# Fitting an antibody to the ribonuclease P protein

How do you grip a surface where lysines and arginines stand beside valines and tyrosines? The charges invite acidic partners, but an acid must shed water to enter an interface, and the nonpolar patches offer it little in return. That is the problem at this site on the ribonuclease P protein component from Eubacteriales, and our binder is an antibody Fv. Every structure and binding effect here is a computed prediction, not an experimental measurement.

The target: MKFTTSLKKNHEFKRVYTRGKSVASSHVVLYCLKNGYNANRLGITVGSKVGNAVIRNRVRRRLKEIYRISEDMFSKGWDLVLVSRVRAGEADFKEIRSDFLQVAAKLGLVKQPGLKKEC

The starting antibody: VH: QVKLVQSGAEVKKPGASVKVSCKASGYTFINHDYAWVRQAPGQGLEWIGEIEAVDGYTNYAQKFQGRATMTADTSTSTVYMELSSLRSEDTAVYYCARVGHIPEYFEVWGQGTTVTVSS VL: DIQMTQSPSSLSASVGDRVTITCQASQDIDGNLNWYQQKPGKAPKLLIYYADDLASGVPSRFSGSGSGTDYTFTISSLQPEDIATYYCQQSYSYPDTFGGGTKVEIK

Predicted starting complex, target first:
């Protein structure tokens, strides 16, 4: 990660859920909340209904990797929570990534080449 | 204001079907999931199933598999639950509820719809 | 299916009393347990989610605790408006299941 650290504390996740904006897709939900820093913070949540611990850990690793490879496209200054939906447990990596990029674009979090745009 | 408004009371004969509606307002309908829960007279709460509004993906309790059908209409911000082959034991108040994304909980409830099945 | 055993089924207490309700899951639910209040003729209302998190606008006299299979709901000082039936509910795995309920009355 170049400019993103982890959300760690439960109250940090709750603030993003309650005060942030969100967009849902079939495999993920993305929440964003402006944080006032020149950096991002990322929380990842994989619910119990996704599968057993092995499946949930695989999904978590995939979500982290999807963000990591896309980080350079993101605007700075956001607290982000990336939530897996149940079907992410059985989905292909490319399907999850496609959904992630779609929801990020809908939230205005992904900047275009030569332009600065923010959520 | 965030709310769920359900259709009115129904009286049905055994063997008939009933379709209950639940109209959402005050928030972005497609970003949420919806559950149906029923309560027989003097009894506790029983989960029927849930639907993801984004694309209509459903999960049903085994007891209702094959009899319950849930749908979502994004153009009207409305979810539906249809229960077929009604029996007297299906007499209950039927609730819709908005499912919280993380962790799952029933955050906002409709007012309930009384369905009476009698010969 | 995960069975939720809630106790007691009913209780009577005085205003100001501490009230405790327990809920036991048939398997580990990893804190995925919610508590609801239902007054006669009304829909349930979420009080506590994820074992111990207070829902928005809920008075602080309500609290939850527990882990694994054993969970506890507490009203620290019972008020007249707390007369209701209380339900636990697990959201760990499909199908979601509820406890049998606890009817709370004032003496």

Numbering runs sequentially along each chain, with no antibody-specific scheme. We compare each trial with the parent, meaning the best design so far.

## The CDR3 loops

We begin with light-chain Ser91Gln, which is predicted to be harmless but no improvement. This CDR-L3 serine only grazes target Ser48 and Lys49, and the longer glutamine does no more, so we keep serine.

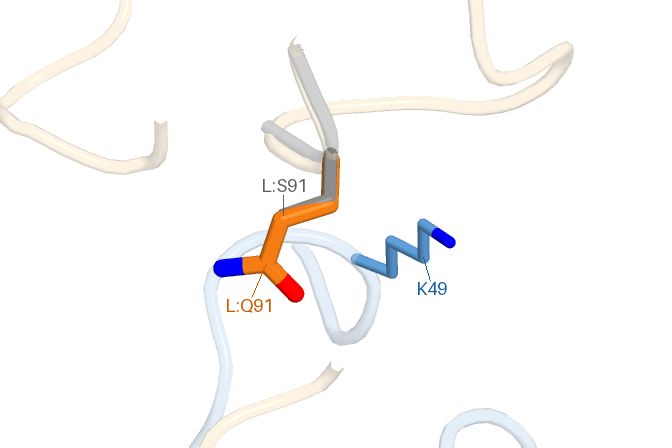
Light-chain Ser91Gln, with the old side chain in gray, the new one in orange and target Lys49 in blue. Each close-up shows one of several predicted models, with close polar atoms joined by dashes; the discussion ignores those that don't recur across predictions.

Heavy-chain Pro103Tyr, in CDR-H3, is predicted to be helpful and gives us a new parent. Neither residue holds a lasting contact with the target, and neighboring heavy-chain Ile102 even loses its packing against target Thr45. The contacts do not explain the gain, though replacing a rigid proline may let the loop settle differently.

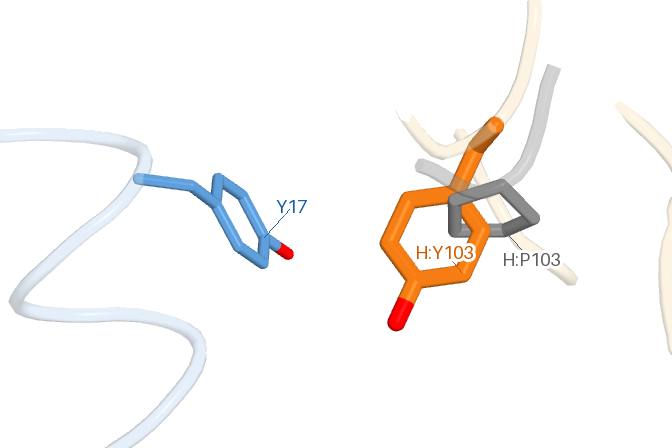
Heavy-chain Pro103Tyr, shown with target Tyr17.

## CDR-H2 and the target's arginines

Next, heavy-chain Glu52Tyr is predicted to stabilize the complex, and we carry it forward. The glutamate lies against target Arg85 and forms salt bridges with it and with target Arg87. Tyrosine keeps only the packing on Arg85. Elsewhere, heavy-chain Asp55 settles against target Ser26, and heavy-chain Tyr105 against target Tyr17.

Why might giving up salt bridges help? Heavy-chain Asp33 and Asp55 already pair with these arginines, so another acid may cost more in lost hydration and charge crowding than it returns.

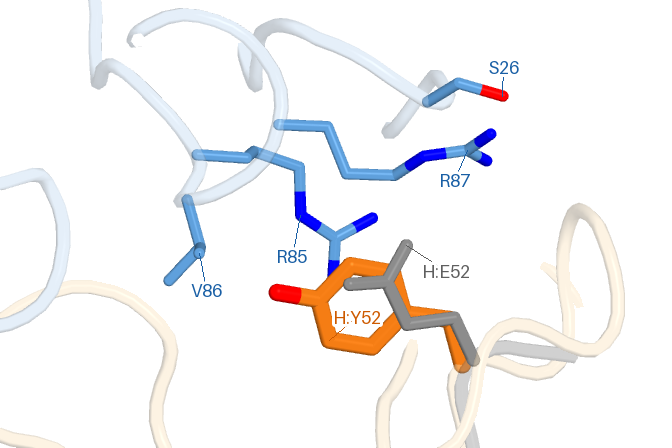
Heavy-chain Glu52Tyr, shown with target Ser26, Arg85, Val86 and Arg87.

At the same position, heavy-chain Tyr52Asp is predicted to be severely damaging, so tyrosine stays. Aspartate trades packing against target Arg85 for a salt bridge, and heavy-chain Asn31 gains packing against target Ala24. However, heavy-chain Asp55 no longer rests on target Ser26, and heavy-chain Tyr105 loses its packing and hydrogen bond with target Tyr17. We can infer that an acid suits this position poorly, even when it finds a partner.

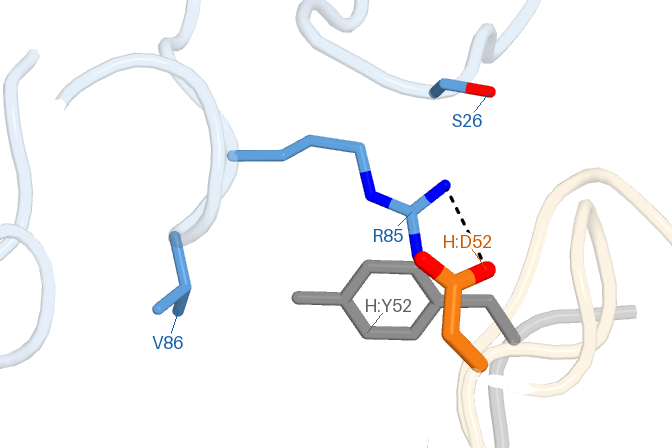
Heavy-chain Tyr52Asp, shown with target Ser26, Arg85 and Val86.

## CDR-L3 around target Ser48 and Lys49

Light-chain Tyr92Asp is computed to be strongly unfavorable, and we leave it behind. The tyrosine lies against target Ser48 and makes a backbone hydrogen bond to it. Aspartate preserves that bond and adds further hydrogen bonding to the serine, but the packing disappears. The new polar contact apparently cannot repay the loss of the ring and the cost of dehydrating a carboxylate.

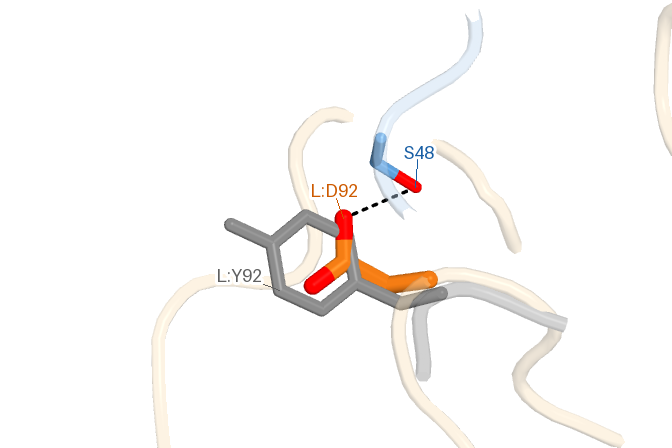
Light-chain Tyr92Asp, shown with target Ser48.

With light-chain Ser91Arg, binding is predicted to diminish sharply, so the parent stands. Where serine brushes target Ser48 and Lys49, arginine cannot be placed with confidence. A bulky cation near that lysine could be repelled, but we have no reliable geometry to confirm it.

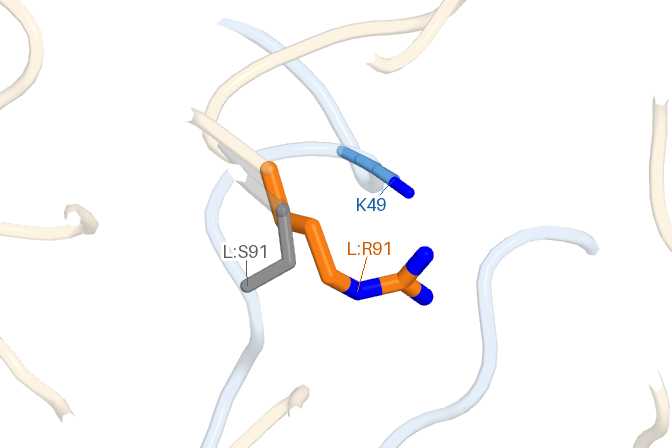
Light-chain Ser91Arg, shown with target Lys49.

Light-chain Tyr94Val is predicted to be harmful and is dropped. Tyrosine spans target Lys49 and Val86, whereas valine reaches only the lysine. Heavy-chain Asn31 also loses its packing against target Val23. Nonpolar character alone seems insufficient here: the side chain probably needs reach as well.

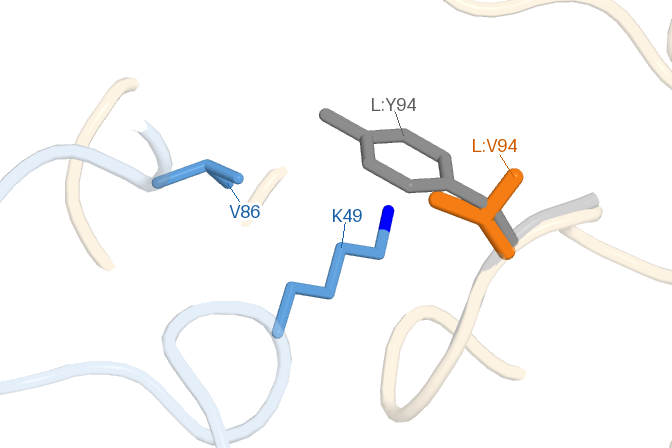
Light-chain Tyr94Val, shown with target Lys49 and Val86.

## Beside target Arg85 and Lys49

Back in CDR-H2, heavy-chain Tyr52Gly is predicted to be tolerated, with essentially no change, and the parent keeps tyrosine. The ring's packing against target Arg85 gives way to only the faintest contact. Now compare the whole series. Glycine does about as well as tyrosine, while glutamate and aspartate both do worse. The earlier gain therefore probably owes more to removing the acid than to adding the ring.

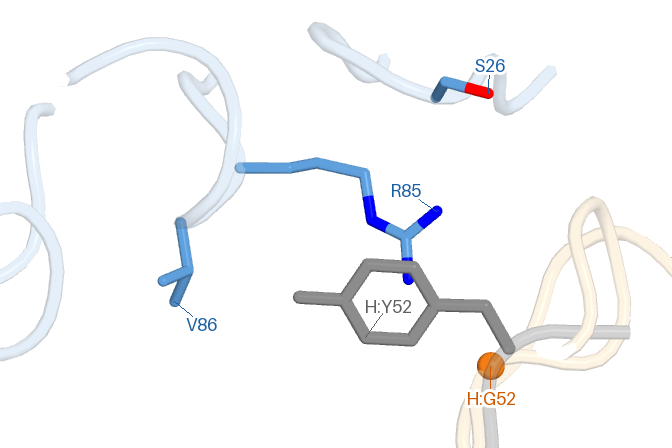
Heavy-chain Tyr52Gly, shown with target Ser26, Arg85 and Val86.

In CDR-L3, light-chain Ser91Asn is predicted to destabilize the complex, so serine remains. Both residues merely skim target Ser48 and Lys49, and the differences appear elsewhere. Heavy-chain Ile102 gains packing against target Tyr31, but heavy-chain Asn31 and Glu104 lose theirs against target Val23 and Lys49, respectively. The hydrogen bond from heavy-chain Tyr105 to target Tyr17 also goes.

Since the larger glutamine is tolerated, size alone is no explanation. Perhaps an amide held closer to the backbone disturbs how the neighboring loops sit.

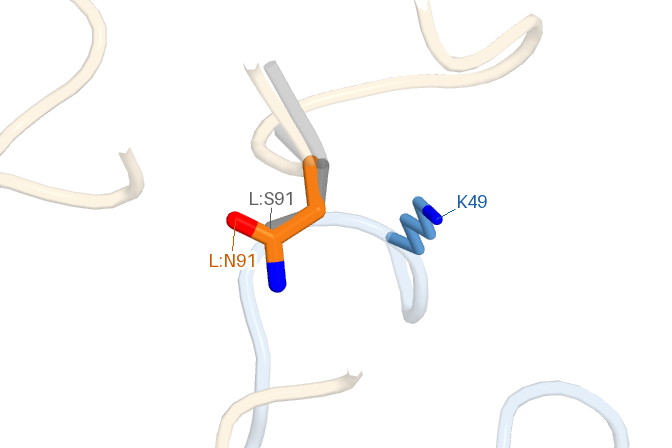
Light-chain Ser91Asn, shown with target Lys49.

## CDR-H3 and the nonpolar patch

Heavy-chain Ile102Gln is predicted to be very harmful, and we retain isoleucine. In the parent it nestles against target Tyr17, on a helix, and target Val83, on a strand. The position of the glutamine is too uncertain to read contacts from. A reasonable inference is that this patch favors a branched hydrocarbon over an amide that needs hydrogen-bond partners.

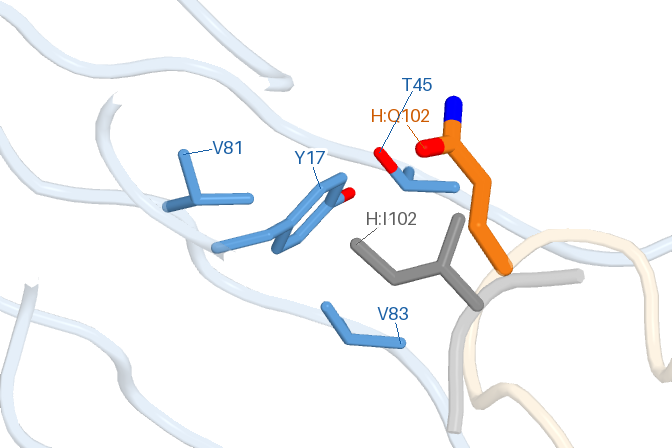
Heavy-chain Ile102Gln, shown with target Tyr17, Thr45, Val81 and Val83.

Heavy-chain Gly100Phe is predicted to boost binding and becomes part of the parent. Glycine hardly reaches target Tyr17, while phenylalanine rests against it. In exchange, heavy-chain Tyr105 gives up its hydrogen bond and packing with that same residue. The new ring may simply be the better partner for this aromatic surface, and replacing glycine could also steady the loop.

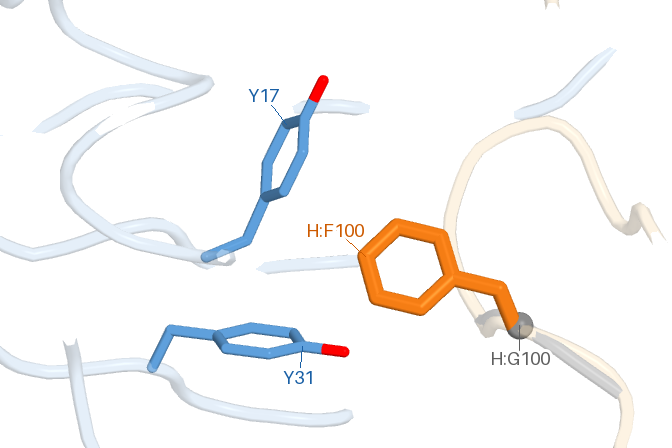
Heavy-chain Gly100Phe, shown with target Tyr17 and Tyr31.

One residue along, heavy-chain His101Met is computed to be highly unfavorable, so histidine stays. Histidine sits against target Val29, and methionine keeps that contact while also reaching target Ala24. The added packing clearly does not account for the outcome. Histidine's flat shape or polarity may matter in a way that a flexible thioether cannot reproduce.

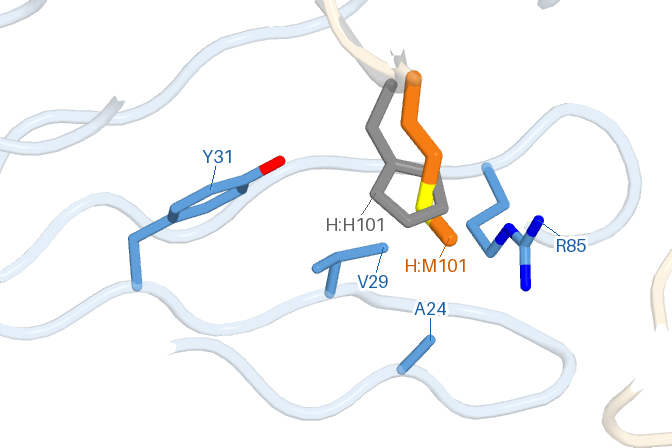
Heavy-chain His101Met, shown with target Ala24, Val29, Tyr31 and Arg85.

## CDR-L3 around target Lys49 and Val86

Light-chain Ser93Lys is predicted to be harmless, without any clear benefit, and is not adopted. Serine and lysine alike make only glancing contact with target Lys49. Presumably the added charge can stay in water, away from the target's own.

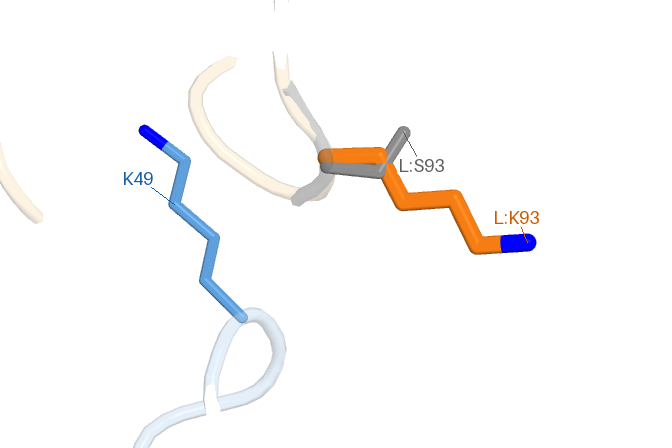
Light-chain Ser93Lys, shown with target Lys49.

For light-chain Tyr94Trp, the computed effect is about neutral, and we keep tyrosine. Either ring lies across target Lys49 and Val86. Taken with the valine result, this suggests that spanning both residues matters, while extra ring area adds little.

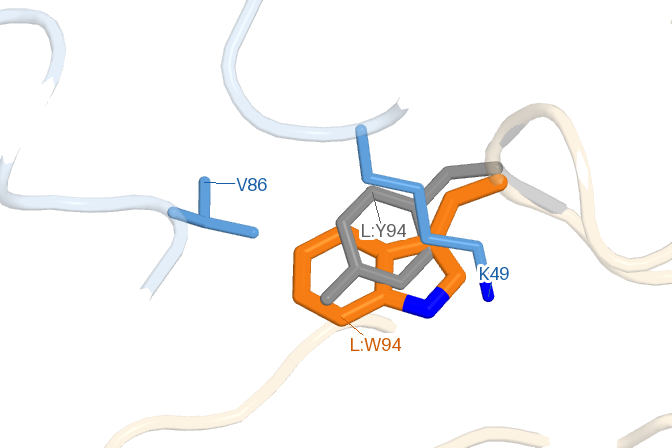
Light-chain Tyr94Trp, shown with target Lys49 and Val86.

## The whole interface

The best design carries heavy-chain Glu52Tyr/Gly100Phe/Pro103Tyr with an unchanged light chain. Together these mutations are predicted to boost binding greatly over the start, and the interface is modelled with confidence.

Its sequence: VH: QVKLVQSGAEVKKPGASVKVSCKASGYTFINHDYAWVRQAPGQGLEWIGEIYAVDGYTNYAQKFQGRATMTADTSTSTVYMELSSLRSEDTAVYYCARVFHIYEYFEVWGQGTTVTVSS VL: DIQMTQSPSSLSASVGDRVTITCQASQDIDGNLNWYQQKPGKAPKLLIYYADDLASGVPSRFSGSGSGTDYTFTISSLQPEDIATYYCQQSYSYPDTFGGGTKVEIK

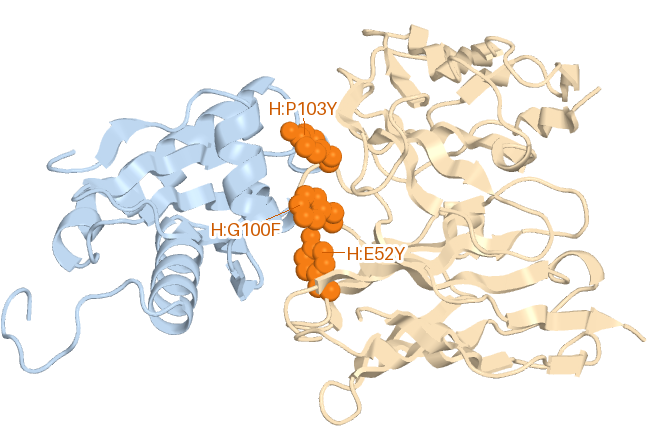
The final complex, with the target in pale blue, the binder in pale orange and the side chains that differ from the start as orange spheres.

So what does this target want? The predictions favor a design with acids in particular places. Heavy-chain Asp33 and Asp55 pair with target Arg85 and Arg87, respectively, heavy-chain Glu104 and light-chain Asp96 with target Lys49, and light-chain Asp53 with target Lys14. Heavy-chain Asn31 hydrogen-bonds to the backbone of target Ser22 and Ala24, while heavy-chain Val54 and Tyr57 cover target Ser25 and Arg87. No trial alters these positions, so their roles rest on the modelled structure alone.

At the nonpolar patch, the predictions favor heavy-chain Phe100 against target Tyr17, followed by the histidine ring at 101, a branched hydrocarbon at 102 and tyrosine over proline at 103. In the light chain, they favor aromatic rings at 92, against target Ser48, and at 94, across target Lys49 and Val86. Serine or glutamine serves at light-chain 91, and serine or lysine at 93.

They disfavor acids at heavy-chain 52 and light-chain 92, arginine or asparagine at light-chain 91, the short valine at light-chain 94, methionine at heavy-chain 101 and glutamine at heavy-chain 102. Even on this positively charged surface, the predictions favor well-placed packing over additional negative charge.